Nanobody variants against a plant HMA domain

A site made of a helix and a neighbouring β-strand poses a double chemical problem: nonpolar side chains must be shielded from water, while any polar groups buried with them need new partners. The target here was an HMA domain-containing protein from Pentapetalae, whose site mixed leucine and methionine with charged residues on the helix and hydroxyl groups on the strand. Every structure and binding outcome below came from computational prediction, not measurement.

Target sequence: MKQKIVMEVSMNSEKCRLKAMKIALVTGVTSVAIEGADRSKVVVIGDGVDSANLAKSLRKKFCCANIETVQSLG

Starting nanobody (VHH): QVQLVESGGGSVQAGGSLRLSCAASGSTSMLVNLGWFRQAPGKEREGVAALDRVLDATYYADSVKGRFTVSLDNAKNTVYLQMNSLKPEDTALYYCAATDTWRVDGLRPEQYAYWGQGTQVTVSA

Here is the predicted structure of the unmutated complex.
């Protein structure tokens, strides 16, 4: 199942954003970007991604990491 | 808002070496994939070497493995391509490219948002 997952993550530097992107590279992920006016959204595209496990992995390093949307892309 | 300028191209005999440079300016802090591409006359643009800052990895086309090395100088915002043991088939226009979106295949040109003008490399037999 192909998905787009948007997560709001408390990131206060470009170094933190790179770290969040690295943590987001779990099984099935094919694309990661930082979006949003405040650059606080981690946007993942992938196939068969376990979104709960993804959020759990981010929370190990970031106090506030929440799934905003999970969208099936067909 | 990101500008890439290549330099270091030129003519060299087969077996020789060249070092290409790509100076990046503008909003460079979130560039996560940076790479070198080339296009010979009558051919499609192809990936040569790429640097992945998220995974701290480098990737190379099979045709250049062991001969070319990509590297990044963060202090100068400059990406380099060291080209050794050059062959006539390496003759092409070489482009620097970069993107702020990580993608699983860093040697695909359609995945890059920012491009330089290119620098010519000519290798004579």
């Amino acid at each position: 199942m192909k998905q787009k997952i948007v997560m709001e993550v408390s990131m206060n530097s470009e170094k933190c954003r790179l770290k969040a992107m690295k943590i987001a590279l779990v099984t099935g992920v094919t694309s990661v970007a930082i979006e949003g006016a405040d650059r606080s959204k981690v946007v993942v595209i992938g196939d068969g991604v376990d979104s709960a496990n993804l959020a759990k992995s981010l929370r190990k390093k970031f106090c506030c990491a929440n799934i905003e949307t999970v969208q099936s892309l067909g | 808002q990101v500008q890439l300028v290549e330099s270091g191209g030129g003519s060299v005999q087969a077996g020789g070496s060249l070092r290409l440079s790509c100076a990046a300016s503008g909003s460079t802090s979130m560039l996560v994939n940076l790479g070198w591409f080339r296009q010979a006359p009558g051919k499609e643009r192809e990936g040569v070497a790429a640097l992945d800052r998220v995974l701290d990895a480098t990737y190379y086309a099979d045709s250049v493995k062991g001969r070319f090395t990509v590297s990044l100088d963060n202090a100068k915002n400059t990406v380099y391509l060291q080209m050794n043991s050059l062959k006539p088939e390496d003759t092409a226009l070489y482009y620097c490219a970069a993107t702020d979106t990580w993608r699983v295949d860093g040697l695909r040109p359609e995945q890059y948002a920012y491009w330089g003008q290119g620098t010519q490399v000519t290798v004579s037999a």

Residues are numbered sequentially along each chain, not by an antibody scheme. At the start, the binder's CDR1 placed Ser29 against target Glu14 and its own Val32 against target Met21. In CDR2, Val54 covered target Met21, Lys22 and Leu25, and Leu55 also met Leu25. CDR3 followed the strand: Thr101 lay against target Ala33, Trp102 spanned target Leu25, Thr30, Ser31 and Val32, and the backbones of Trp102 and Val104 hydrogen-bonded to those of target Val32 and Thr30, respectively. Each round mutated the working design, the highest-ranked binder up to that point.

Round 1. Arg53→Tyr/Arg103→Leu ranked lower than the starting design. In CDR2, tyrosine gave up arginine's faint contact with target Leu18; in CDR3, leucine grazed target Thr30 and Ser31 as arginine had. Binder Trp102 gained contact with target Val29. These small shifts did not explain the result.

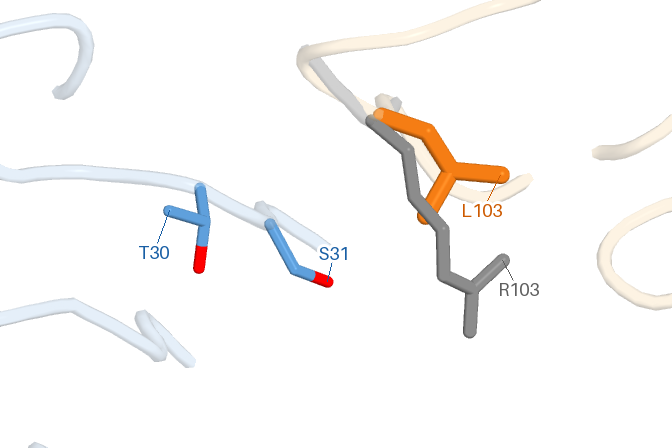
Arg103→Leu near target Thr30 and Ser31, with the old side chain gray, the new one orange and target residues blue. Dashes in these pictures mark polar contacts in a single prediction; the text goes by what most predictions agree on, which may be fewer bonds.

Round 2. Predicted affinity fell with Trp102→Lys. Lysine kept the backbone bond to target Val32 and still reached Leu25, but no longer lay against the strand. Binder Val104 lost its hydrogen bond to target Thr30 and binder Val54 left Leu25, although binder Met30 met target Arg39. A flexible, charged chain was probably a poor substitute for the broad indole ring.

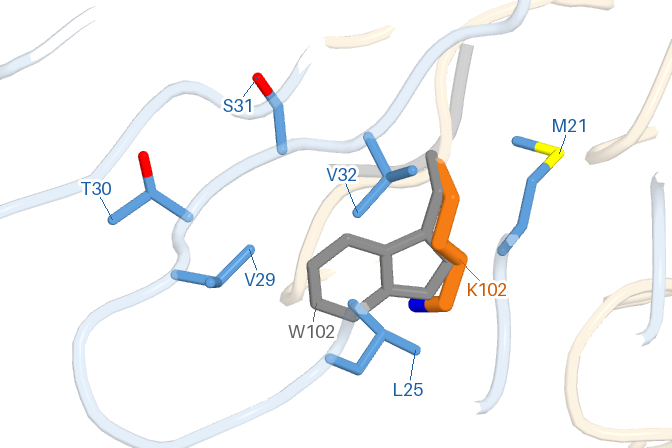
Trp102→Lys beside target Leu25, Thr30, Ser31 and Val32.

Round 3. Trp102→Tyr/Arg103→Lys gave a predicted loss. Tyrosine retained only target Leu25 and the backbone bond to target Val32, while Lys103 settled against target Ser31. In CDR2, Leu55 gained target Lys22 and Val54 lost Leu25. The smaller ring may have covered too little strand, but the mutations were not separated.

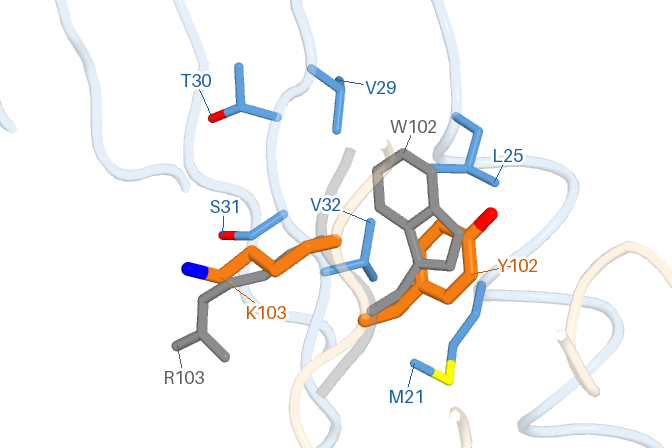
Trp102→Tyr/Arg103→Lys with target Leu25 and Thr30 to Val32.

Round 4. With Leu55→Tyr, the design ranked far lower. This CDR2 leucine had rested against target Leu25, and the variant could not be placed reliably on the target. A larger ring with a polar tip may not have fitted that aliphatic contact.

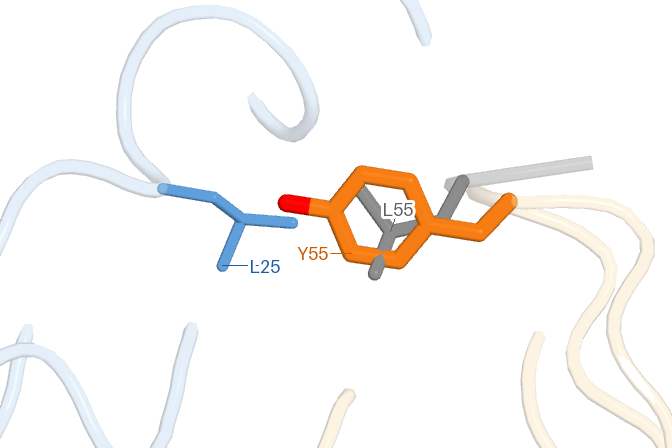
Leu55→Tyr and target Leu25.

Round 5. Ser29→Leu/Thr101→Leu decreased predicted affinity. The leucines kept the existing partners, target Glu14 and Ala33 respectively, and binder Met30 gained target Leu18. Extra nonpolar bulk thus brought no net benefit, for reasons the contacts did not reveal.

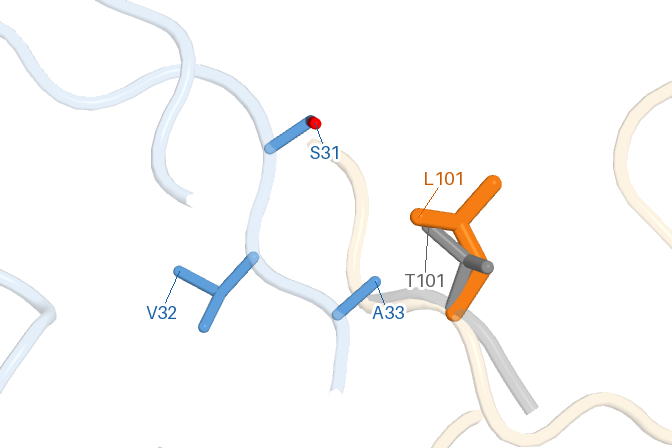
Thr101→Leu beside target Ser31, Val32 and Ala33.

Round 6. Ala57→Arg/Gly106→Phe ranked higher and became the working design. Neither position, in CDR2 and CDR3 respectively, engaged the target consistently before or after, and binder Trp102 actually lost its packing against target Ser31 and Val32. An indirect effect on loop shape was possible, but the contacts offered no explanation.

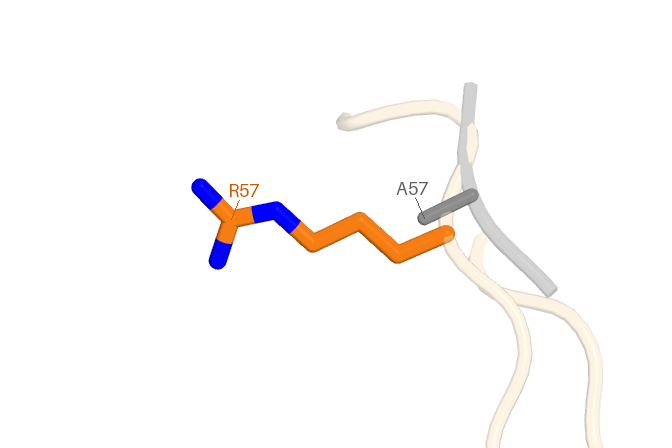
Ala57→Arg, with no target residue near enough to draw.

Round 7. Arg53→Met/Trp102→Leu produced a large predicted loss. Arg53 had only brushed target Leu18, whereas Trp102 had covered target Leu25 and Thr30. No dependable binding arrangement emerged for the variant. Round 2 made removal of the indole the likelier cause, without excluding a contribution from methionine.

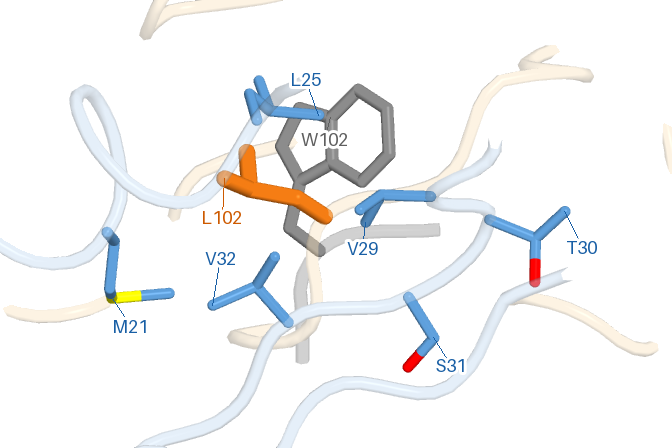
Trp102→Leu with target Met21, Leu25 and Val29 to Val32.

Round 8. After Ser29→Gly/Trp102→Arg, predicted affinity fell steeply. Glycine left only a trace of contact with target Glu14. Arginine kept target Leu25 and the backbone bond but lost target Thr30, while binder Leu55 gained target Lys22. As with lysine, preserving the main-chain pairing at position 102 appeared insufficient.

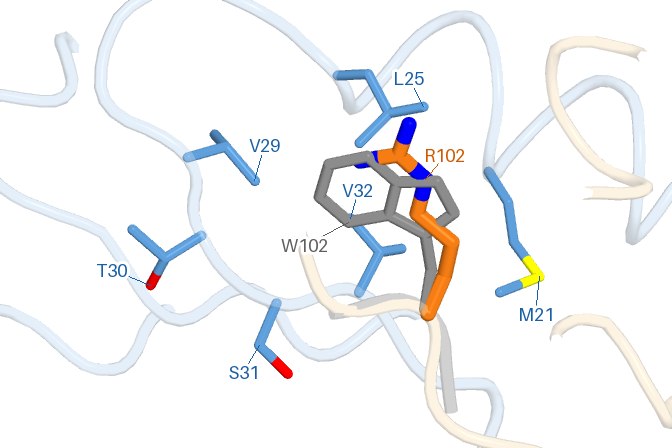
Trp102→Arg near target Leu25, Thr30 and Val32.

Round 9. Asp100→Arg brought a predicted gain and was carried forward. This CDR3 position remained peripheral, skimming target Met21 and now target Val32 as well. Elsewhere, binder Arg53 formed a salt bridge with target Glu14. The charge reversal may have altered local electrostatics or loop positioning, since it added little direct contact.

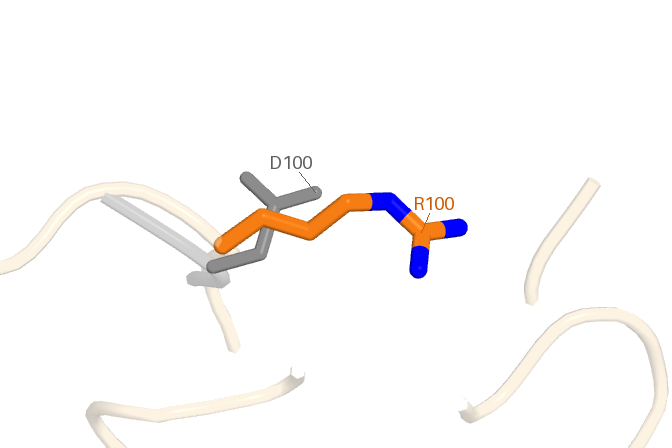
Asp100→Arg, with no target residue within drawing distance.

Round 10. Ser29→Gly/Trp102→Tyr ranked lower than the new working design. Position 29 lost what was by now a marginal contact with target Glu14, and binder Arg53 lost its salt bridge. Tyrosine kept target Leu25 and the backbone bond but lay against target Val32 instead of Thr30, suggesting that aromatic rings were not interchangeable here.

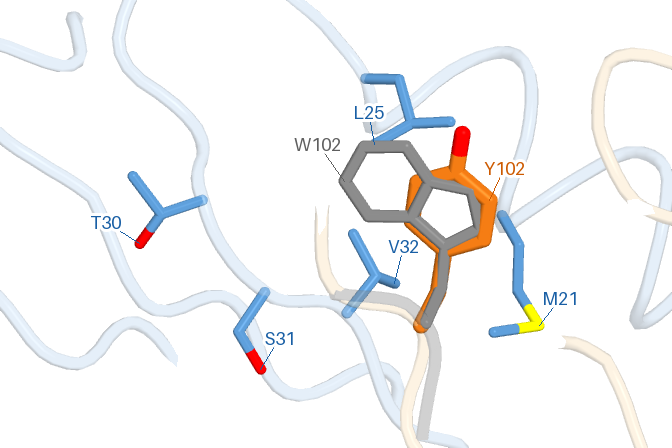
Trp102→Tyr among target Met21, Leu25, Thr30 and Val32.

Round 11. Predicted affinity decreased with Met30→Asp/Arg53→Lys. In the working design, Met30 of CDR1 lay across target Glu14, Arg17 and Leu18. Aspartate left that helix patch for a salt bridge with target Arg39, and Lys53 did not maintain the bridge to Glu14. The new ion pair probably could not repay the loss of methionine's nonpolar packing.

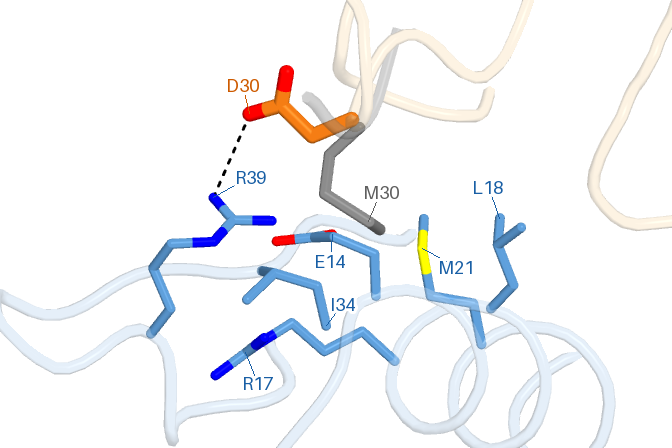
Met30→Asp with target Glu14, Arg17, Leu18 and Arg39.

Round 12. Val32→Ser, in the binder's CDR1, ranked far lower. Valine had pressed against target Met21, which serine scarcely reached. This single mutation pointed to an important hydrophobic contact: a small hydroxyl-bearing side chain covers methionine poorly and is costly to remove from water.

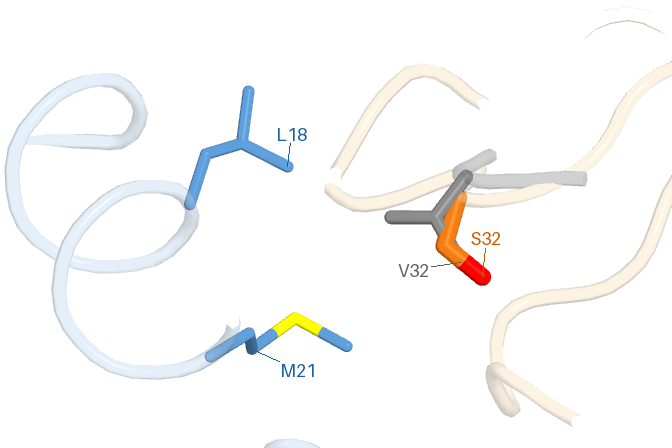
Binder Val32→Ser beside target Leu18 and Met21.

Round 13. Arg53→Ile left predicted affinity about unchanged and was not kept. The salt bridge to target Glu14 vanished, isoleucine found no lasting partner, and binder Met30 gained target Met21. Either that contact compensated or the bridge was worth little, as is common for ion pairs exposed to water.

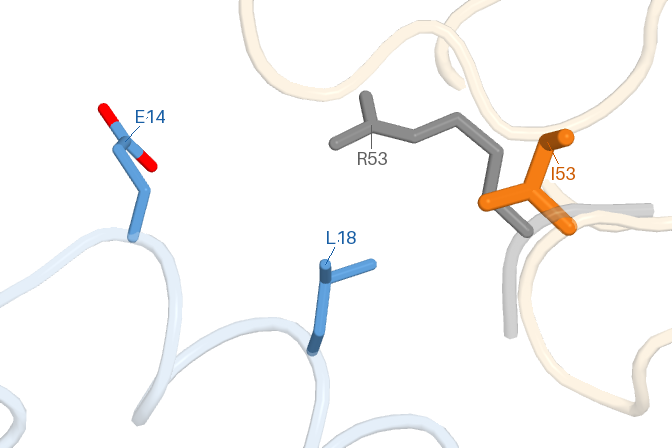
Arg53→Ile near target Glu14 and Leu18.

Round 14. A predicted loss followed Arg100→Ser/Val104→Tyr. Tyrosine preserved both the packing and the backbone bond with target Thr30. Serine kept only a light touch on target Met21, and binder Arg53 lost its bridge. Removing the arginine favored in round 9 was a plausible cause, though tyrosine's bulk could also have mattered.

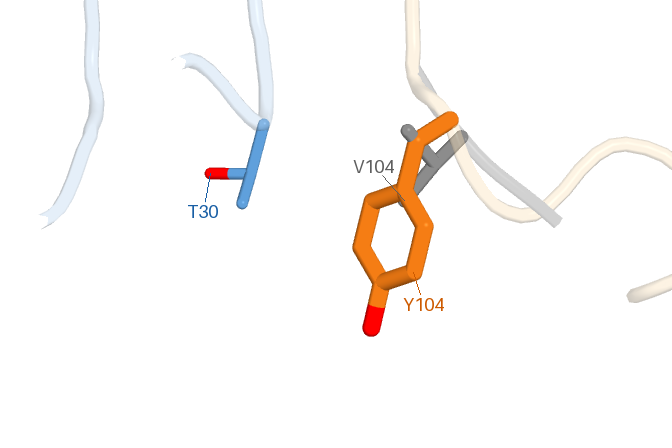
Val104→Tyr beside target Thr30.

Round 15. Ser29→Thr/Arg53→Lys ranked about level, so the working design stayed. Threonine made fuller contact with target Glu14, while lysine did not reproduce arginine's bridge to it. As in round 13, the bridge appeared dispensable or readily offset.

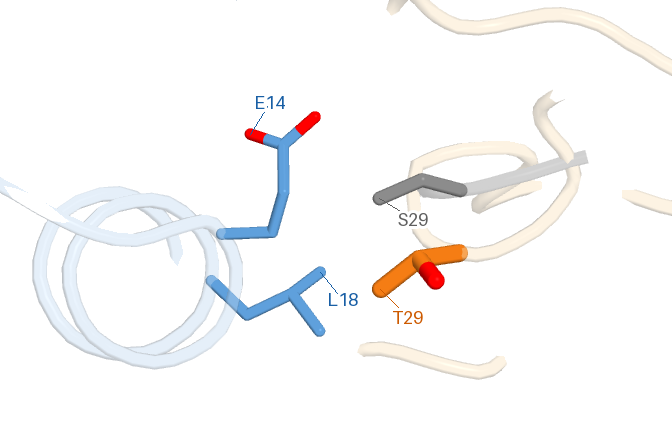
Ser29→Thr near target Glu14 and Leu18, with the old binder superimposed on the new pose.

Round 16. With Arg53→Lys/Arg103→Leu, predicted affinity fell. Lysine only grazed target Glu14, and leucine sat more closely against target Ser31. Because Lys53 had been tolerated in round 15 and Leu103 also featured in the loss of round 1, suspicion rested on placing leucine beside polar strand residues, although it was never tested alone.

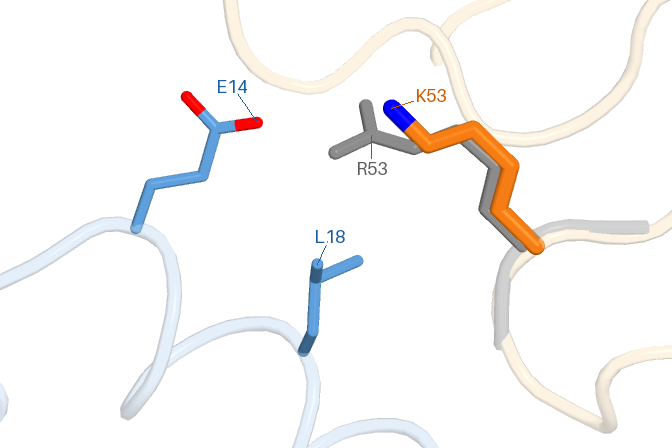
Arg53→Lys with target Glu14 and Leu18.

Round 17. Thr101→Ile made no appreciable difference to the ranking and was not adopted. Both β-branched side chains lay against target Ala33, and binder Trp102 regained its packing with target Val32. The threonine hydroxyl therefore seemed unnecessary.

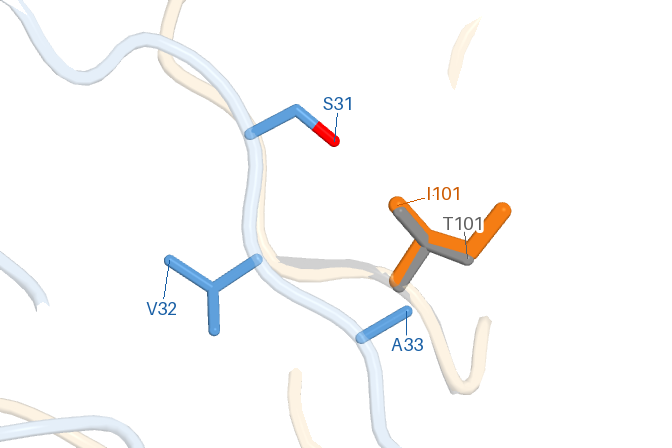
Thr101→Ile next to target Ser31, Val32 and Ala33.

Round 18. Arg100→Pro/Trp102→Tyr decreased predicted affinity sharply. Proline merely brushed target Met21, and binder Arg53 lost its bridge. Tyrosine again traded target Thr30 for Val32, this time adding a backbone hydrogen bond to target Ser31. The drop exceeded those of the other Tyr102 variants, perhaps because proline both displaced a favorable arginine and constrained CDR3.

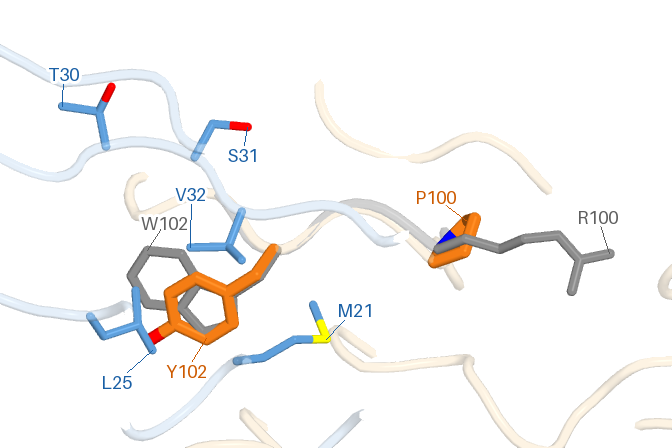
Arg100→Pro/Trp102→Tyr with target Met21, Leu25 and Thr30 to Val32.

Round 19. Predicted affinity rose with Thr99→Asp/Gln111→Asn, and both mutations were kept. Neither CDR3 position made persistent contact with the target before or after. The interface contacts thus left the gain unexplained, and neither mutation could be credited alone.

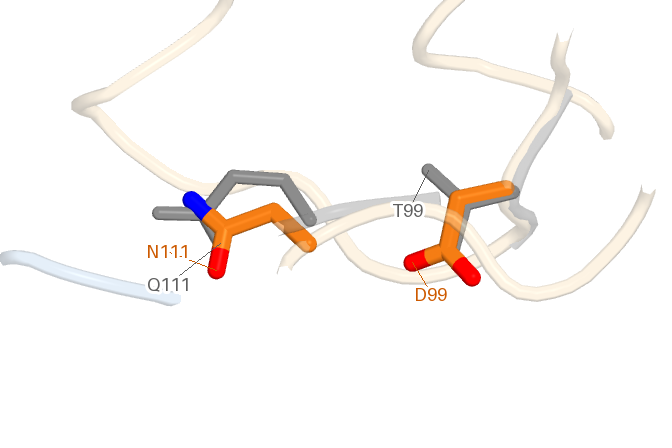
Thr99→Asp/Gln111→Asn, with no target residue close enough to show.

The round 19 variant was the best overall and ranked far higher than the start. It carried Ala57→Arg/Thr99→Asp/Asp100→Arg/Gly106→Phe/Gln111→Asn, and its interface was predicted with confidence.

Final sequence: QVQLVESGGGSVQAGGSLRLSCAASGSTSMLVNLGWFRQAPGKEREGVAALDRVLDRTYYADSVKGRFTVSLDNAKNTVYLQMNSLKPEDTALYYCAADRTWRVDFLRPENYAYWGQGTQVTVSA

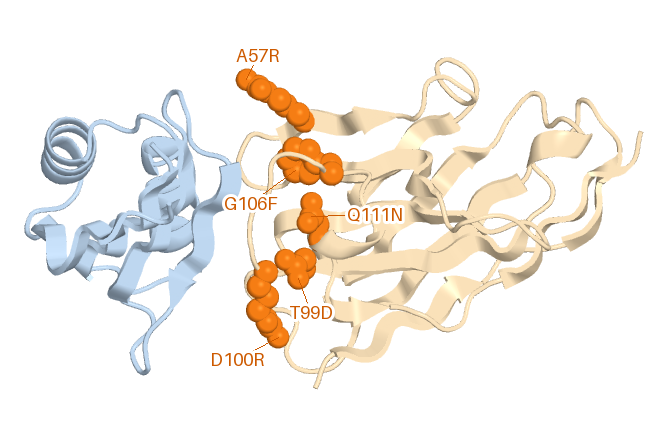
The whole final complex, with the target pale blue, the binder pale orange and side chains that differ from the start as orange spheres.

Taken together, the predictions favored nonpolar cover for the target's helix and the adjoining Leu25: binder Met30 over target Glu14, Arg17 and Leu18, binder Val32 on target Met21, and binder Val54 and Leu55 around target Lys22 and Leu25. Along the strand, they favored backbone pairing of binder positions 102 and 104 with target Val32 and Thr30, and tryptophan at 102, the only residue tried there that was seen to span target Leu25 and Thr30. Binder position 101 accepted threonine or isoleucine, and position 53 could do without its salt bridge. Arginine was preferred at 100, and the paired mutations outside the interface also improved predicted affinity.

The predictions argued against replacing Trp102, or putting serine at binder position 32 or tyrosine at 55. On the weaker evidence of paired mutations, they also disfavored aspartate at 30, proline at 100 and leucine at 103.